Researcher: The target is a DUF1292 domain-containing protein from Bacillota: MKEDYGNDFVTIIDDEGNEFELELLDTIDYNGESYAAFLPTDMDEDDPDYGLILLNIVTDENGDELYESIDDDEKLEQVHQMFLTIFEAEADDEE

The starting nanobody, numbered sequentially like the target, is: QVQLVETGGGLVQAGGSLRLSCVASGGNFRLYSVGWFRQAPGKERDFVAGIRGLGSRTYYQDSVKGRFTISRDNAKNTVYLQMNSLKPEDTAVYYCKARDLGLYGSGGAEVVWGRGTLVTVSS

Modeller: Every structure and binding effect here comes from computation, not experiment.

Researcher: Would you expect R99L with L101W to help the nanobody engage the target?

Modeller: No, they should hinder engagement. In CDR3, R99 hydrogen-bonds to the backbone of target E45, D47 and Y50, while L101 rests against target L39, G51 and L52. Leucine cannot make those side-chain bonds and tryptophan may crowd the site, but the variant cannot be placed reliably.

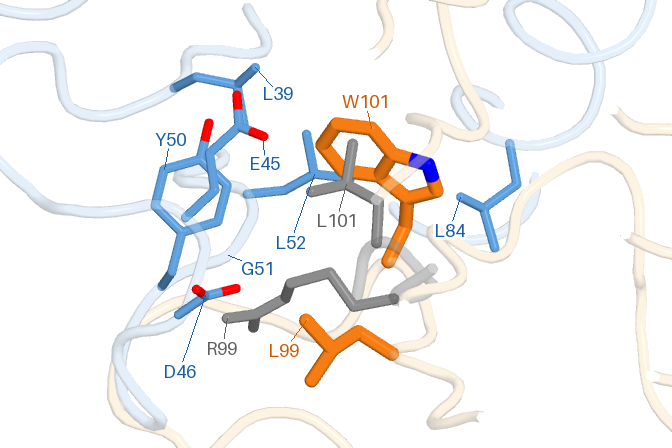
R99L and L101W (old side chains gray, new orange) are shown near target L39, E45, Y50 and L52 (blue). Each close-up shows one of several predicted models, with close polar atoms joined by dashes; some don't hold up in repeat predictions, and the text doesn't count them.

Researcher: Is Y104M with G105R likely to hurt the interaction?

Modeller: Yes, it likely hurts. These CDR3 residues form backbone hydrogen bonds with target L52 and D49 respectively, and the tyrosine lies against target M43, G51 and I53. Losing the ring may cost packing, though the variant's binding mode is uncertain.

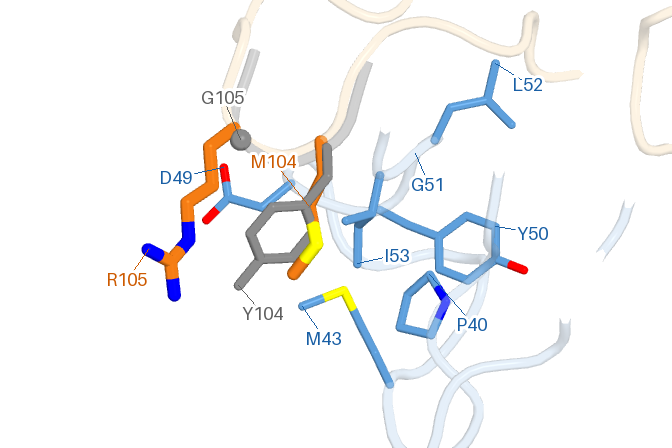
Y104M and G105R are shown near target M43, D49, L52 and I53.

Researcher: Does S56D with G102P reduce the binder's hold?

Modeller: No, the predicted hold becomes firmer, making this the current lead. Position 56 in CDR2 has no stable contact either way. P102 in CDR3 keeps glycine's backbone bond to target L52, while binder N28 loses packing against target E88. The contacts don't explain the gain; proline may stiffen the loop favorably.

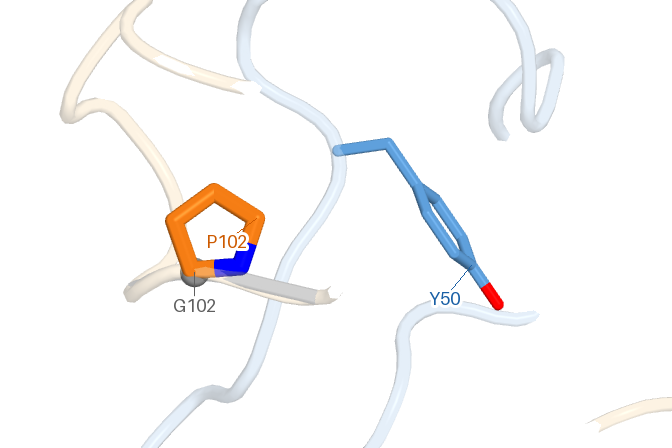
G102P is shown beside target Y50.

Researcher: Would a variant with L54Q and R99H beat the current lead?

Modeller: Probably not; it should fall far short, and has no dependable placement. L54 in CDR2 leans on target F87, which polar glutamine may suit poorly. Histidine probably cannot reproduce R99's bonds to the target backbone.

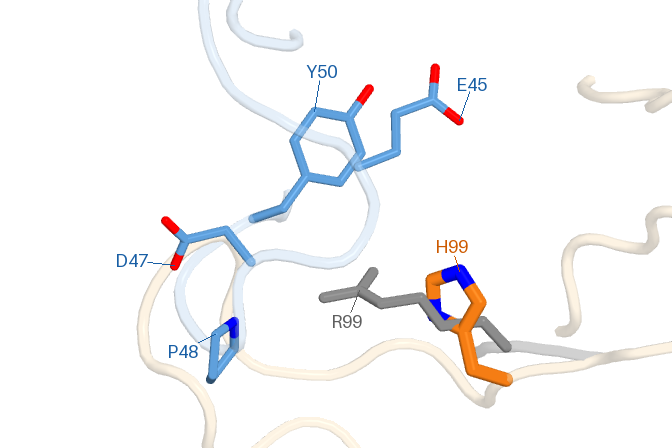
R99H is overlaid on the earlier pose near target E45, D47 and Y50.

Researcher: Consider L54F with R99P. Does that raise, lower or preserve binding?

Modeller: It lowers predicted binding sharply, leaving no trustworthy structure. Phenylalanine adds bulk beside target F87, while proline removes arginine's hydrogen-bonding group and may distort CDR3.

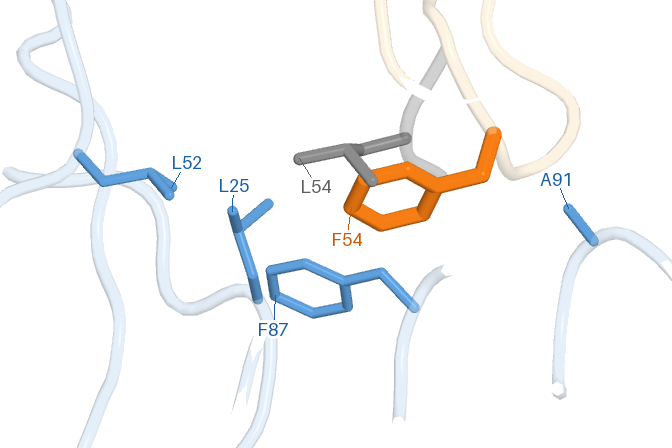
L54F is overlaid on the earlier pose near target L25, L52 and F87.

Researcher: Would you expect N28K with S33N, both in CDR1, to help?

Modeller: Yes, they should help, and both are kept. K28 gives up a hydrogen bond to target E88 and only grazes E88 and D92, though its charge may suit these acids. N33 bonds to target E45, where serine had no stable contact. Binder R52 and Y59 gain packing against that glutamate, while R99 loses its bond to it.

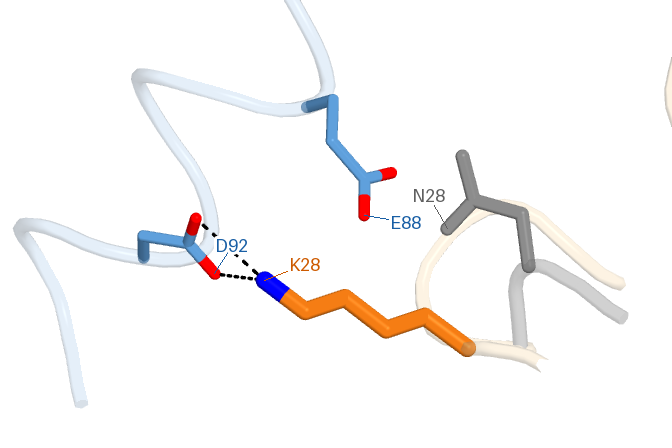
N28K is shown near target E88 and D92.

Researcher: Is R52W with R99V likely to hurt?

Modeller: Yes, it likely hurts badly. R52 in CDR2 forms a salt bridge with target E23 and touches target L39 and E45. The variant's contacts are unresolved, but both replacements remove charge and bonding groups that probably suit this acidic surface.

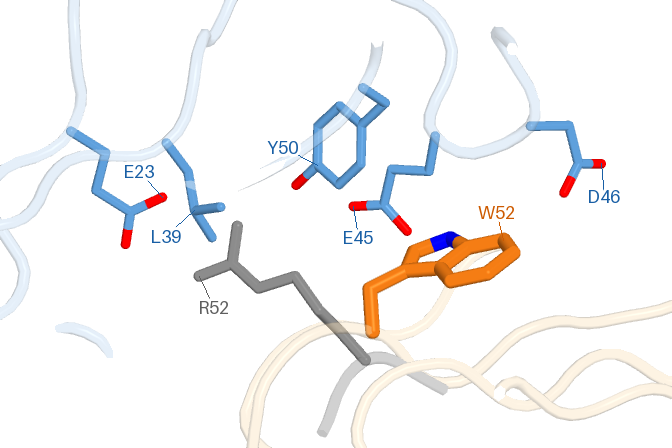
R52W is overlaid on the earlier pose near target E23, L39 and E45.

Researcher: Does L54I with Y59N, both in CDR2, reduce the hold?

Modeller: No, the modelled hold tightens, and both join the current lead. I54 retains target F87 and adds target L25, while binder L101 gains packing on target Y50. N59 gives up tyrosine's bond and packing with target E45, and binder N33 and R52 also loosen from it. Better hydrophobic fit may outweigh those losses.

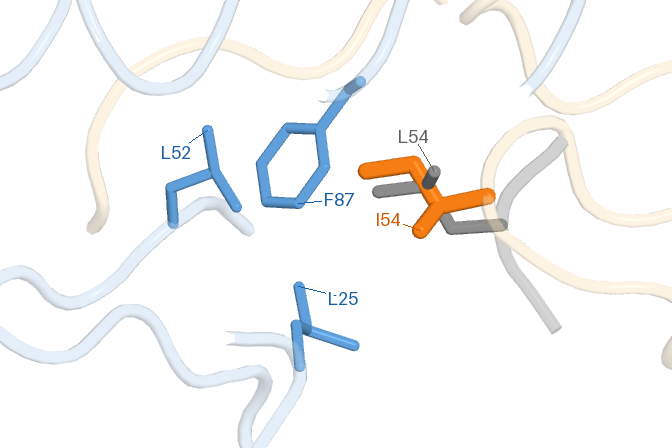
L54I is shown near target L25, L52 and F87.

Researcher: Would L31D with K97Y beat the current lead?

Modeller: Probably not; it should trail by far. L31 in CDR1 sits against target F87 and E88, and K97 in CDR3 pairs with target D46. No reliable complex emerges, but aspartate could repel that glutamate, and tyrosine cannot keep the salt bridge.

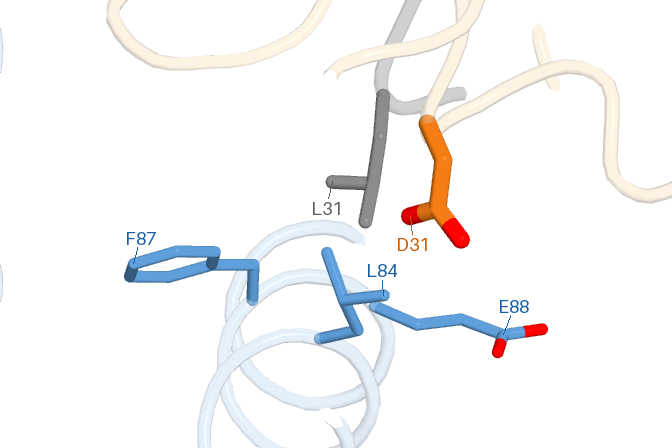
L31D is shown near target L84, F87 and E88.

Researcher: Consider the reversions N33S and I54L. Do they raise, lower or preserve binding?

Modeller: They lower predicted binding greatly. Position 33 only brushes the target either way. Leucine keeps target F87 but loses L25, and binder L101 no longer packs against target Y50. That suggests isoleucine's shape matters, although this trial doesn't isolate it.

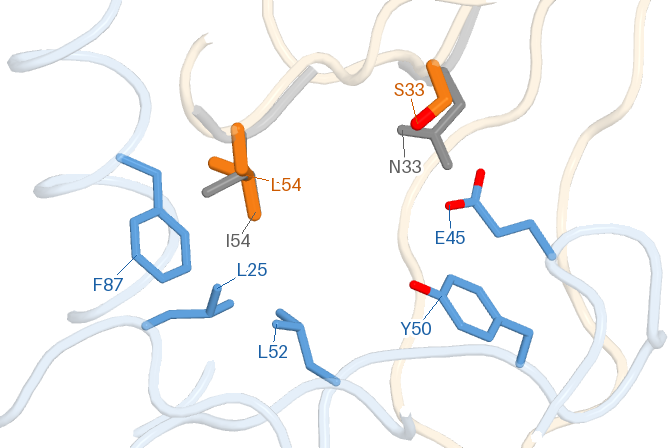
N33S and I54L are shown near target L25, E45, Y50 and F87.

Researcher: Would you expect L31H with L101Y to help?

Modeller: No, they should hinder engagement severely. H31 still meets target F87 and E88. Y101 gains target F87 and a hydrogen bond with H80, but leaves target Y50 and G51. Binder I54 loses target L25, and binder R99 its bond to target D47, so the larger ring may disturb its neighbors.

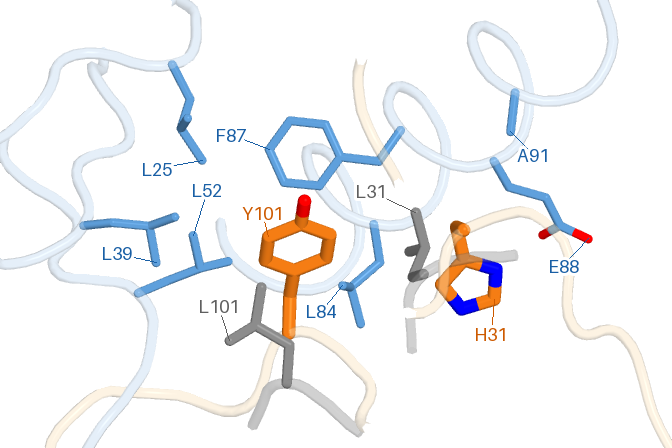
L31H and L101Y are shown near target L39, L52, F87 and E88.

Researcher: Is D56H with G105R likely to hurt?

Modeller: No, the interaction probably stays about the same, so neither is kept. H56 replaces a like-charge approach to target E94 with a hydrogen bond and packing. R105 keeps the backbone bond to target D49 and adds packing there. The contacts don't explain why no gain follows.

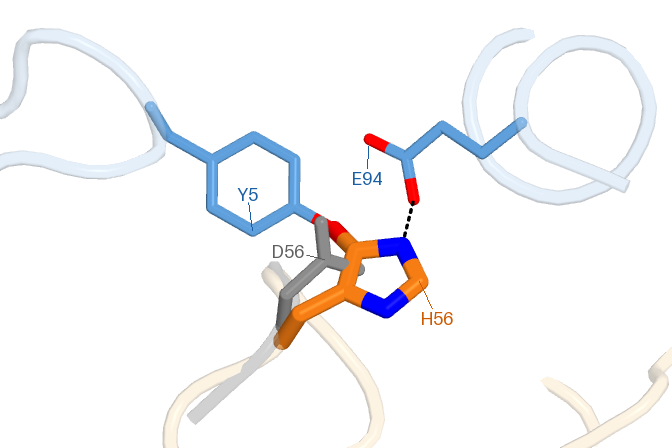
D56H is shown near target Y5 and E94.

Researcher: Does D56H with L101K reduce the hold?

Modeller: Yes, the predicted hold drops steeply, with no convincing placement. Since D56H is tolerated in the previous trial, suspicion falls on lysine, which would put a charge where leucine nestles among target L39, Y50, G51 and L52.

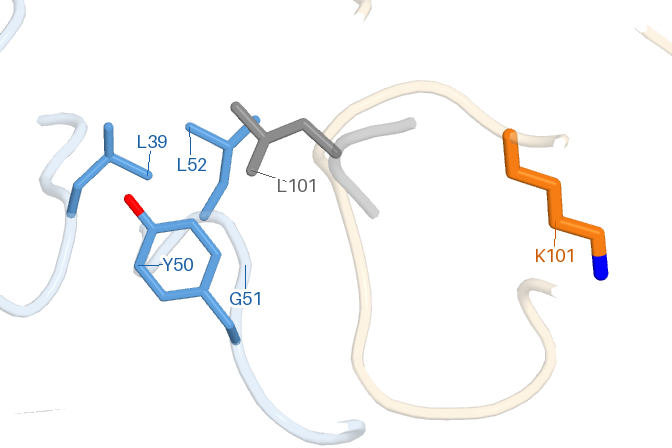
L101K is overlaid on the earlier pose near target L39, Y50, G51 and L52.

Researcher: Would N33Y with Y104W beat the current lead?

Modeller: Probably not; it should fall far short. Y33 goes from grazing target E45 to packing against it. W104 keeps target M43, G51, I53 and the L52 backbone bond, but loses D49. Such modest changes hardly explain the drop; the bigger rings may fit poorly.

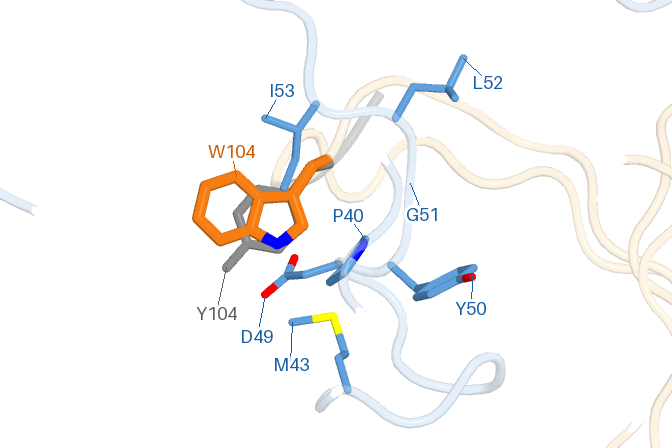
Y104W is shown near target M43, D49, G51 and I53.

Researcher: Consider L31I with G55N. What happens to binding?

Modeller: It is predicted to fall. I31 retains target F87 and E88, while N55 in CDR2 trades a glancing contact with target E94 for a hydrogen bond to E23. Binder R52 gains a salt bridge to target E45, and binder Y104 loses target D49. These mixed changes give no clear cause.

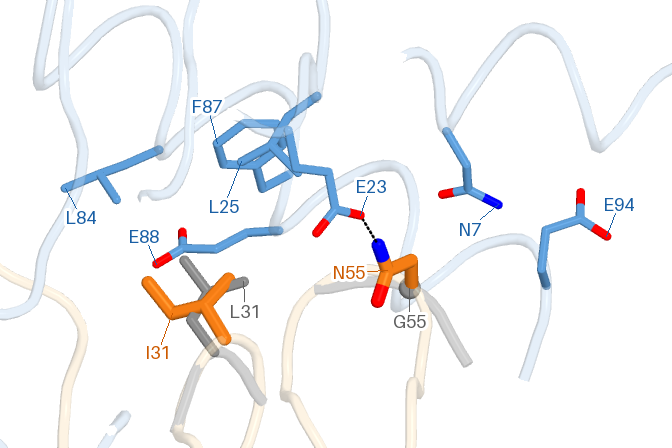
L31I and G55N are shown near target E23, F87, E88 and E94.

Researcher: Would you expect R57I with L103F to help?

Modeller: No, they should hinder engagement greatly. In CDR2, I57 loses arginine's faint contact with target E23. In CDR3, F103 keeps target L76 and H80 but loses target L54, and the binder shifts position. The ring may be too bulky for leucine's niche.

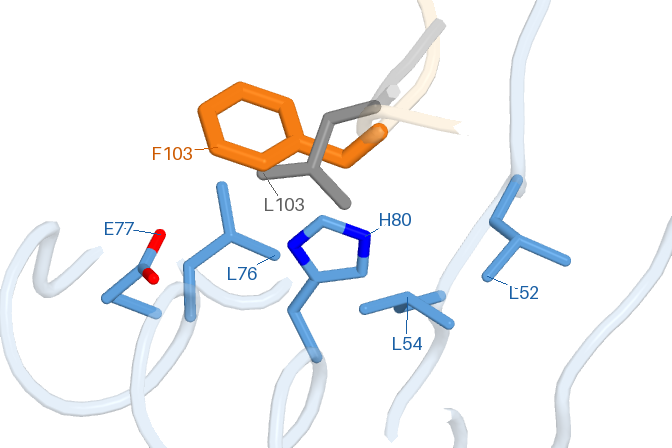
L103F is shown near target L54, L76 and H80.

Researcher: Which design is best overall?

Modeller: The one carrying N28K, S33N, L54I, S56D, Y59N and G102P. It is predicted to bind far better than the start, with moderate confidence in its interface: QVQLVETGGGLVQAGGSLRLSCVASGGKFRLYNVGWFRQAPGKERDFVAGIRGIGDRTNYQDSVKGRFTISRDNAKNTVYLQMNSLKPEDTAVYYCKARDLPLYGSGGAEVVWGRGTLVTVSS

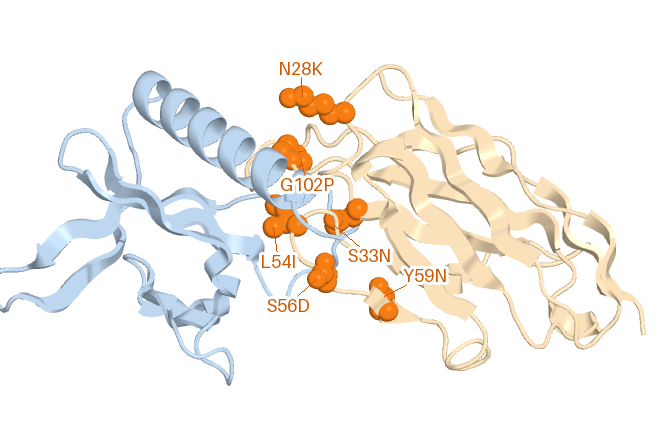
The final complex shows the target in pale blue, the binder in pale orange and the changed side chains as orange spheres.

Researcher: What does this target want from a binder?

Modeller: The predictions favor a CDR3 whose backbone bonds to target L52 and D49 through positions 102, 104 and 105, with proline fitting at 102. They favor leucines at 101 and 103, tyrosine at 104, and aliphatic L31 and I54 against target F87. Around that core, binder R52 and K97 pair with target E23 and D46, while binder R99 bonds to the target's loop backbone.

Because the mutations come in pairs, individual preferences remain inferences. Still, the predictions argue against removing those basic residues, putting polar or charged groups at the leucine and isoleucine contacts, or placing larger rings at 101, 103 and 104. Extra contacts alone do not ensure better predicted binding.